Substitutions in a nanobody against ribose 5-phosphate isomerase B

Target, ribose 5-phosphate isomerase B from Bacillota: MKIYIGSDHGGVELKKDIIQYLQDENIEVENLGVDTTDSIDYPDKAVEVSYAVLNSDDKDARGILICGTGIGMSISANKIEGIRAALVTDCYSARMAKEHNNANVITLGARTLGNELAKEIVKNYLSVEFLGGRHANRVDKIDHIMTDSNAD

Starting nanobody, numbered sequentially along the chain: QVQLVESGGGLVQPGGSLRLSCAASGIIFSYSLGGWYRQAPGKQRELVARSIGRNNAKYADSVKGRFTISRDNDKSTVYLQMNSLKPEDTAVYYCNINALSTGTGELTNSWGQGTQVTVSS

Predicted structure:
């Protein structure tokens, strides 16, 4: 399992804590920034992490996106075809996001979550797999809500 | 800074094959999504093939089973393999890549200049 993680400037410290947790658990993690108060807008970071997940050689690749509330990251990432980004605020929702909805990205709020809760959320998200079965049909419908059939 | 260079077009007989290449520079290619569009004279540009990820792509109905999009990360290149070509495939083919610029880190939506494909007996 390979993890791609990114944040805006508001999520840098939480991102560092989560990276340390993943490394301590021997989970492969790629840090896509930001690590300082750079000029990158959070939608650009959402795109970068999302494209990394979609193009990854690891079939179990997952993304973690962090901003102040996680909301902007969720909205931005969900504009990308093939991404299912879940804003999660608790461990039950973190498991369900993967088990039922096959979320390949989760988003977290650095201002709304304590560091320990955020790490437990990540632990729970990574501890489960998509259940398939009846959930697969609904996920297929989600994936086809927006079909780009036109030249842009 | 961002440059897309298309190649591989030309004149081919019906039933023939061509492989289009789109070499990219100035982007973070490993974190990009590529696609191919085409435009025949007097018509709107239409989607031919678009990558949705490593193992997932969308194709126009008219090319399904005949065309395949692929990529080579080592060469920073997106390909379109076109088999069983028909006269109606005649068009200018354009590469489109969505990626972040290596210079600024900003999202770009870049287009190549186009390569002509002509299918004629």
């Amino acid at each position: 399992m390979k993890i791609y993680i990114g944040s805006d400037h508001g999520g840098v410290e939480l991102k560092k804590d989560i990276i340390q947790y993943l490394q301590d658990e021997n989970i492969e993690v790629e840090n896509l920034g930001v690590d300082t108060t750079d000029s990158i807008d959070y939608p650009d970071k959402a795109v970068e992490v999302s494209y990394a997940v979609l193009n990854s050689d690891d079939k179990d690749a997952r993304g973690i996106l962090i901003c102040g509330t996680g909301i902007g990251m969720s909205i931005s990432a969900n504009k990308i075809e093939g991404i299912r980004a879940a804003l999660v605020t608790d461990c039950y929702s973190a498991r369900m996001a993967k088990e039922h909805n096959n979320a390949n990205v989760i988003t977290l709020g650095a201002r709304t979550l304590g560091n320990e809760l955020a790490k437990e959320i990540v632990k729970n998200y990574l501890s489960v797999e998509f259940l398939g079965g009846r959930h697969a049909n609904r996920v297929d419908k989600i994936d086809h809500i927006m079909t780009d059939s036109n030249a842009d | 800074q961002v440059q897309l260079v298309e190649s591989g077009g030309g004149l081919v007989q019906p039933g023939g094959s061509l492989r289009l290449s789109c070499a990219a520079s100035g982007i973070i290619f490993s974190y990009s999504l590529g696609g191919w569009y085409r435009q025949a004279p007097g018509k709107q540009r239409e989607l031919v093939a678009r990558s949705i990820g490593r193992n997932n792509a969308k194709y126009a109905d008219s090319v399904k089973g005949r065309f395949t999009i692929s990529r080579d990360n080592d060469k920073s290149t997106v390909y379109l393999q076109m088999n069983s070509l028909k006269p109606e495939d005649t068009a200018v083919y354009y590469c489109n890549i969505n990626a972040l610029s290596t210079g600024t880190g900003e999202l770009t939506n870049s287009w190549g200049q186009g390569t002509q494909v002509t299918v004629s007996s």

All structures and binding changes here are computational predictions, not measurements.

1. Lys58Arg in the binder's CDR2 is paired with Leu100Tyr in CDR3. Lys58 only grazes target Glu81, Thr147 and Asp148, while Leu100 rests against target Glu48. The pair is predicted to impair binding. The model cannot place the variant reliably, so neither substitution can be singled out.

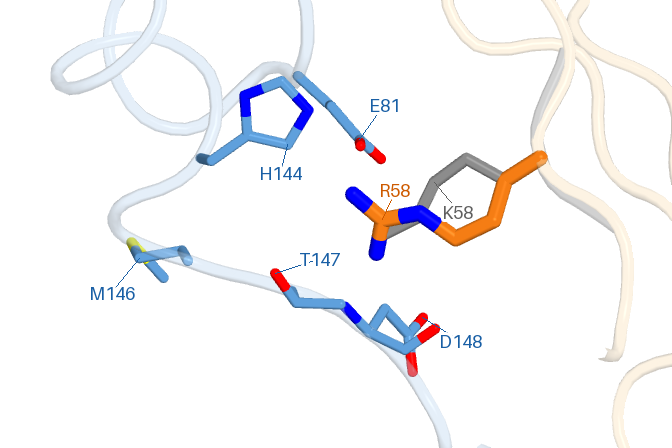
Lys58Arg, overlaid on the earlier pose, with the old side chain gray, the new one orange and target residues, including Glu81, Thr147 and Asp148, blue. Throughout, dashed lines are the polar contacts of just the one model drawn; the discussion ignores those that don't recur across predictions.

2. Leu33Phe changes a CDR1 residue that lies against target Tyr51. The variant is predicted to bind more weakly than the starting design. Its placement is uncertain, but a rigid ring may fit poorly beside the tyrosine.

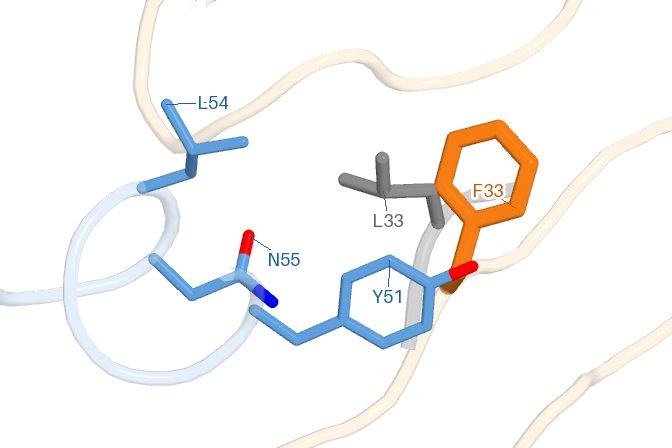
Leu33Phe with target Tyr51, Leu54 and Asn55.

3. Gly53Phe adds a ring in CDR2, where glycine lightly brushes target Leu54 and Asn55. This is expected to hurt greatly. No dependable complex emerges; the loop may lack room for so large a group, or rely on glycine's backbone freedom.

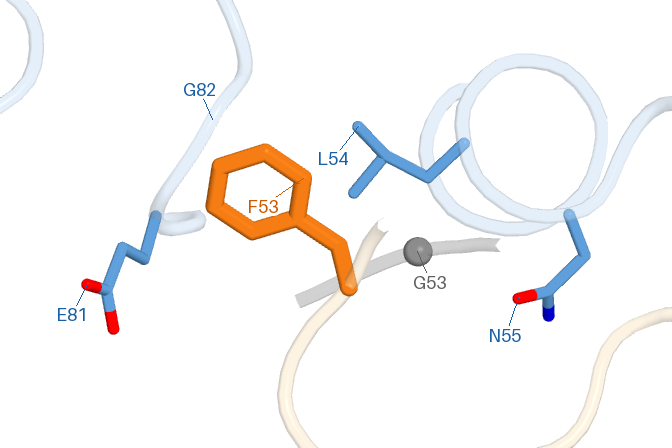
Gly53Phe with target Leu54, Asn55, Glu81 and Gly82.

4. Arg50Ile replaces the CDR2 arginine that forms a salt bridge with target Glu81. It is predicted to be strongly deleterious. The new contacts are unresolved, but isoleucine cannot pair with a carboxylate, which plausibly explains the loss.

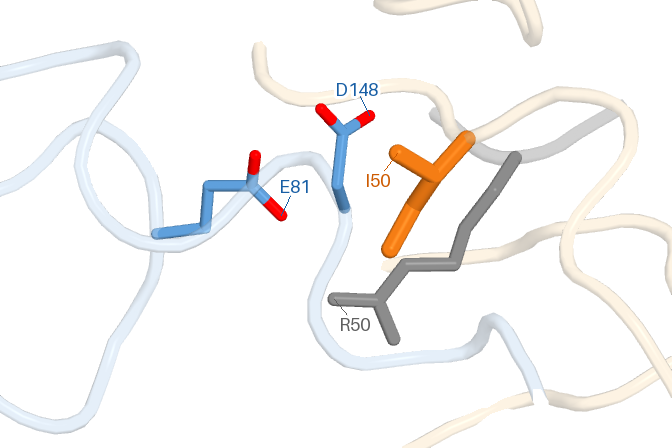
Arg50Ile with target Glu81 and Asp148.

5. Leu33Phe returns alongside Gly53His, altering the leucine against target Tyr51 and the glycine near target Leu54 and Asn55. By the model, this variant is less likely to bind than the start. It has no reliable pose, and since Leu33Phe is unfavorable alone, the histidine's share is unclear.

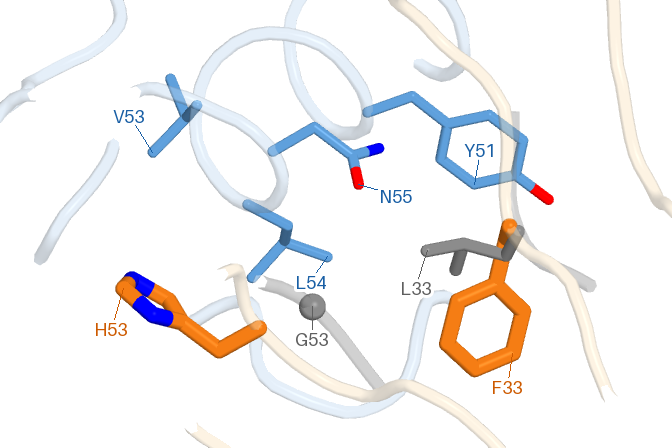
Leu33Phe and Gly53His with target Tyr51, Val53, Leu54 and Asn55.

6. Glu106Tyr replaces a CDR3 glutamate in faint contact with target Asp44. The substitution is predicted to improve binding and is kept in the best design so far. Tyr106 only skims target Asp41 and Asp44, so the benefit probably comes less from packing than from removing a negative charge near these acids.

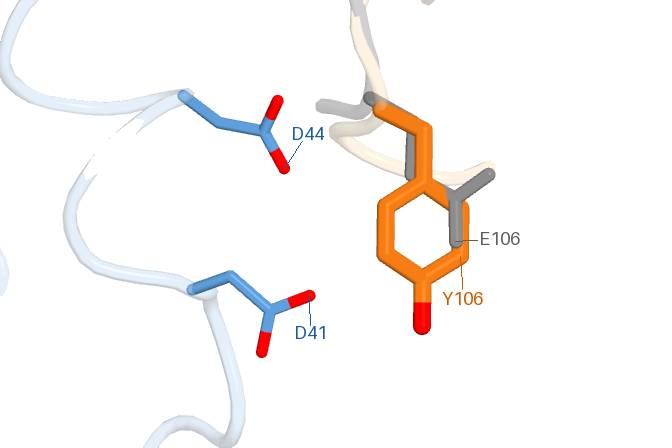
Glu106Tyr with target Asp41 and Asp44.

7. Arg54Pro and Leu100Ile are made together. In CDR2, Arg54 shares a backbone hydrogen bond with target Leu54, contacts Asn55 and forms a salt bridge with Asp57; binder Leu100 touches target Asp44 and Glu48. The pair is expected to hurt. Of those partners, Pro54 retains only Asn55 and Ile100 only Glu48. Binder Lys58 also loses a salt bridge to target Glu81, although binder Leu33 and Arg71 pick up target Leu54 and Asn55, respectively. Proline, lacking both a charge and a backbone NH, is a plausible cause, but is not tested alone.

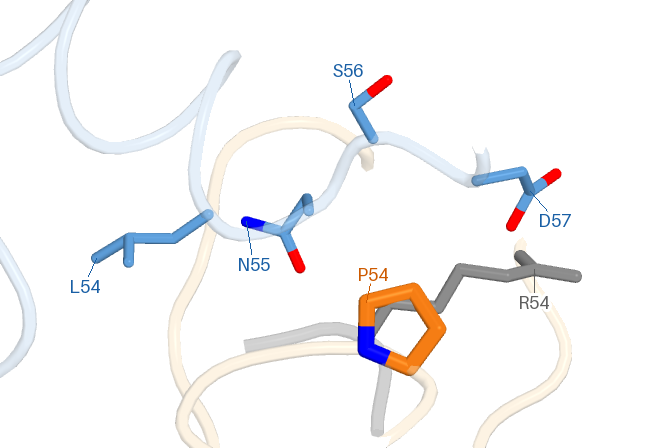
Arg54Pro with target Leu54, Asn55, Ser56 and Asp57.

8. Gly53Asn puts a small amide where glycine just reaches target Leu54 and Asn55. Binding is predicted to be weaker than for the best design so far. Asn53 settles against target Leu54, an added contact that does not explain the decline.

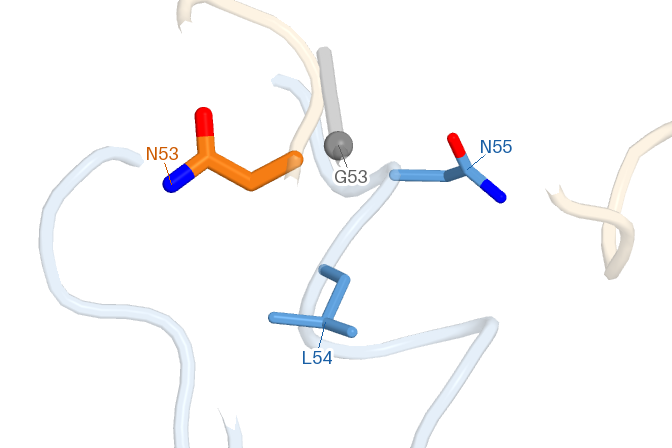
Gly53Asn with target Leu54 and Asn55.

9. Leu33Arg in CDR1 and Leu107Phe in CDR3 replace leucines resting on Tyr51 and Val47, respectively, in a target helix. Together they are predicted to be highly beneficial, and both carry forward. Arg33 keeps the contact with target Tyr51 and extends to Glu81, hydrogen bonding to its backbone. Phe107 covers target Asp44, Val47, Glu48 and Tyr51. Elsewhere, binder Tyr31 gains packing with target Glu30 and binder Asn98 a hydrogen bond to Tyr51, while binder Arg54 and Leu100 ease away from target Asn55 and Glu48. A long cation near an acid and a broad ring across the helix could both contribute, and the trial does not separate them.

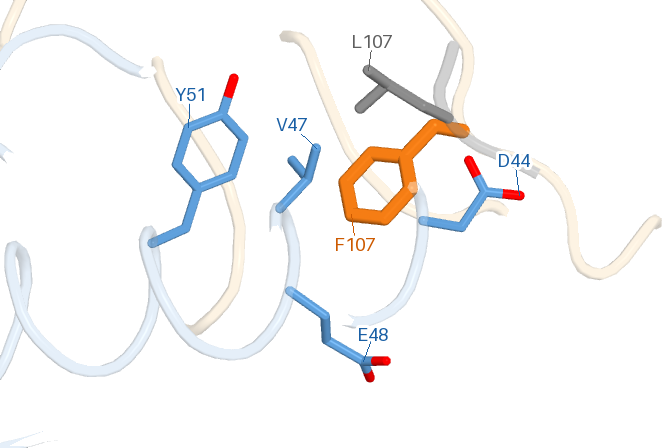
Leu107Phe with target Asp44, Val47, Glu48 and Tyr51.

10. Leu100Ile is tried alone, at a leucine that now scarcely meets target Glu48. The variant is predicted to bind more tightly and becomes the best design so far. Ile100 nestles against target Asp44, Val47 and Glu48, and binder Phe107 trades its packing on Asp44 for a backbone hydrogen bond. The contacts just gained by binder Tyr31 and Asn98 disappear. Branching nearer the backbone seems to suit this helical surface, which adds to the suspicion of proline in trial 7.

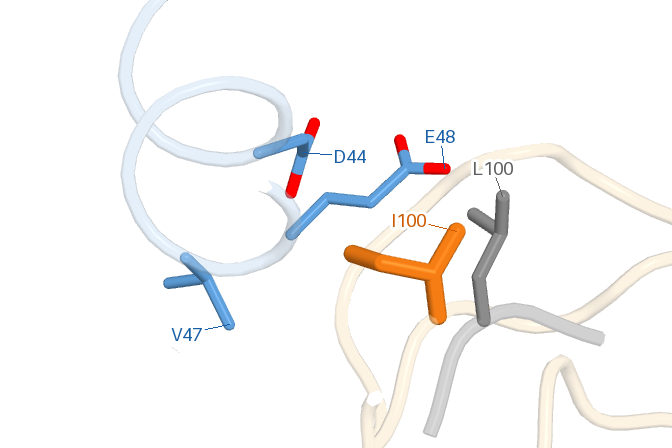
Leu100Ile with target Asp44, Val47 and Glu48.

11. Asn98Asp and Tyr106Arg introduce opposite charges into CDR3, where Asn98 touches target Tyr51 and Tyr106 now leans on target Asp44. The combination is predicted to impair binding severely. There is no trustworthy pose to inspect, but an added acid near an acidic helix and the loss of the ring could each matter.

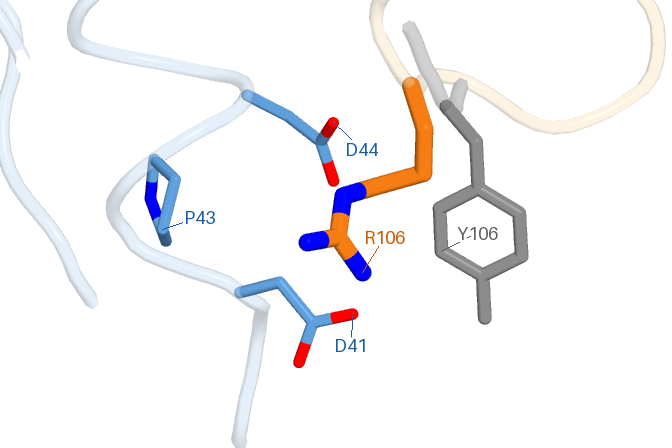
Tyr106Arg, overlaid on the earlier pose, with target Asp41, Pro43 and Asp44.

12. Asn98Phe exchanges the amide beside target Tyr51 for an aromatic ring. The model makes this variant much less likely to bind. Phe98 still meets Tyr51, but binder Ile100 loses target Asp44 and Val47, and binder Phe107 loses its hydrogen bond to Asp44. The bulk may displace CDR3, outweighing new hydrogen bonds from binder Arg71 and Asn73 to target Asn55.

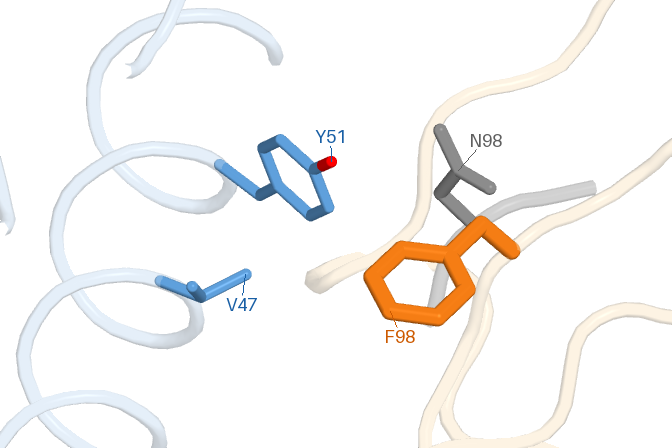
Asn98Phe with target Val47 and Tyr51.

13. Gly53Asn is repeated on the updated design, where glycine still grazes target Leu54 and Asn55. This time it is predicted to be neutral, and it is not kept. Asn53 again lies against Leu54, and binder Arg50 gains a salt bridge to target Asp148, perhaps offsetting a cost of losing glycine.

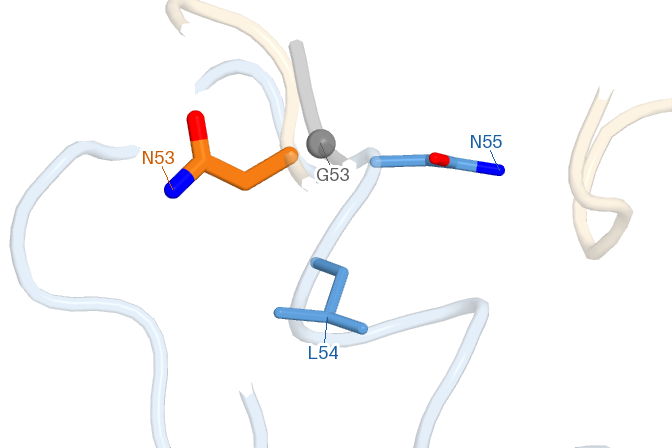
Gly53Asn with target Leu54 and Asn55.

14. Arg33Lys is combined with Arg54Tyr. Binder Arg33 spans target Tyr51 and Glu81, hydrogen bonding to the latter's backbone, while binder Arg54 engages the backbone of target Leu54 and the charge of Asp57. The pair is expected to hurt badly. The model finds no convincing arrangement. Lysine may not reproduce arginine's reach, and tyrosine cannot form the salt bridge, but their separate costs are unknown.

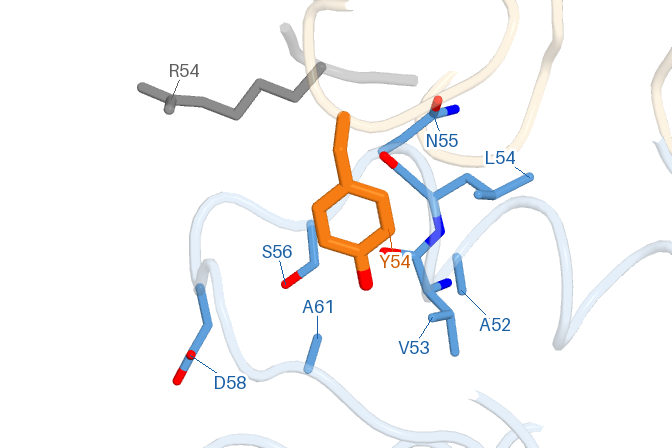
Arg54Tyr, overlaid on the earlier pose, with target residues including Leu54, Asn55, Ser56 and Asp58.

15. Asn98Asp alone gives the residue against target Tyr51 a negative charge with little change in shape. It is predicted to be deleterious. Asp98 keeps that contact, but binder Ile100 slips off target Val47, and repulsion from the acidic helix may be responsible. The loss is smaller than in trial 11, suggesting that Tyr106Arg adds to the harm there.

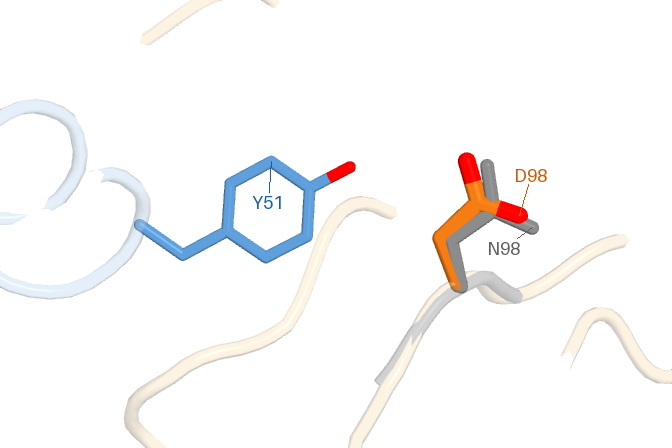
Asn98Asp with target Tyr51.

16. Ser32Arg lengthens a CDR1 residue that makes a backbone hydrogen bond with target Asn55. The variant is predicted to bind far more weakly than the best design so far. Its contacts cannot be assigned with confidence, though arginine may crowd a spot where the loop runs close to the target.

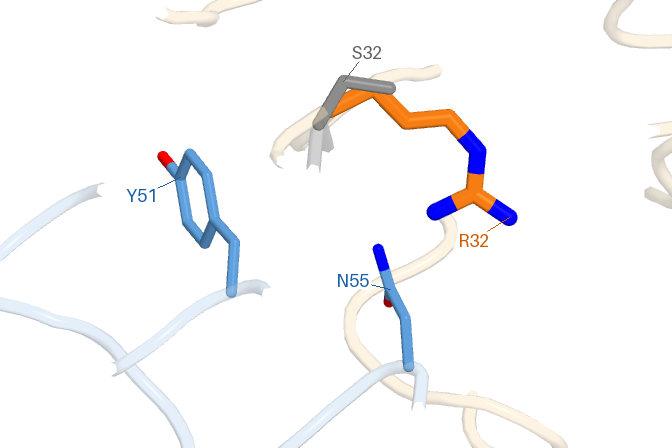
Ser32Arg, overlaid on the earlier pose, with target Tyr51 and Asn55.

The best design overall comes from trial 10 and carries Leu33Arg, Leu100Ile, Glu106Tyr and Leu107Phe. It is predicted to bind much more tightly than the start, with a confidently modelled interface.

Final sequence: QVQLVESGGGLVQPGGSLRLSCAASGIIFSYSRGGWYRQAPGKQRELVARSIGRNNAKYADSVKGRFTISRDNDKSTVYLQMNSLKPEDTAVYYCNINAISTGTGYFTNSWGQGTQVTVSS

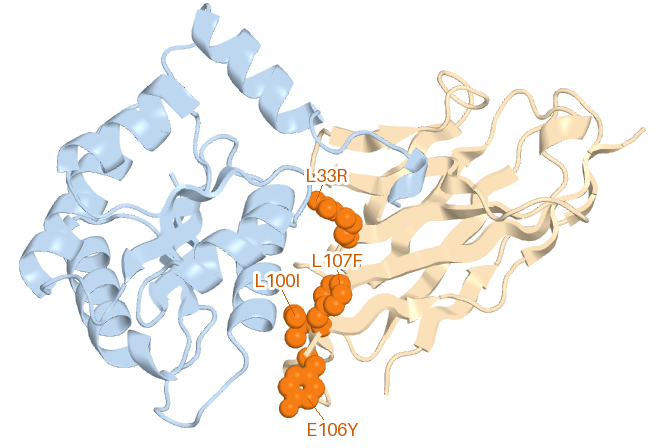
The final complex, with the target pale blue, the binder pale orange and the side chains that differ from the start as orange spheres.

The predictions favor a binder that covers the target's Asp44, Val47, Glu48 and Tyr51 with uncharged CDR3 side chains: a small amide at 98, isoleucine at 100 and aromatic rings at 106 and 107. They favor arginine at binder positions 33 and 54, reaching target Glu81 and Asp57, although the gain from Arg33 is seen only together with Phe107. Binder Arg50 also appears worth keeping, even though its starting salt bridge is absent from the final interface. In CDR1, Tyr31 hydrogen bonds to target Glu30 and lies against Leu32, Glu48, Tyr51 and Ala52, while binder Ser30 and Ser32 hold target Asn55 through backbone hydrogen bonds.

On the binder, the predictions disfavor acids at 98 and 106 and phenylalanine at 33, 53 or 98, and nothing tried at 53 improves on glycine. Positive charge is no general remedy for this acidic surface, as Ser32Arg shows: it seems to help only where the side chain has room and a partner to reach.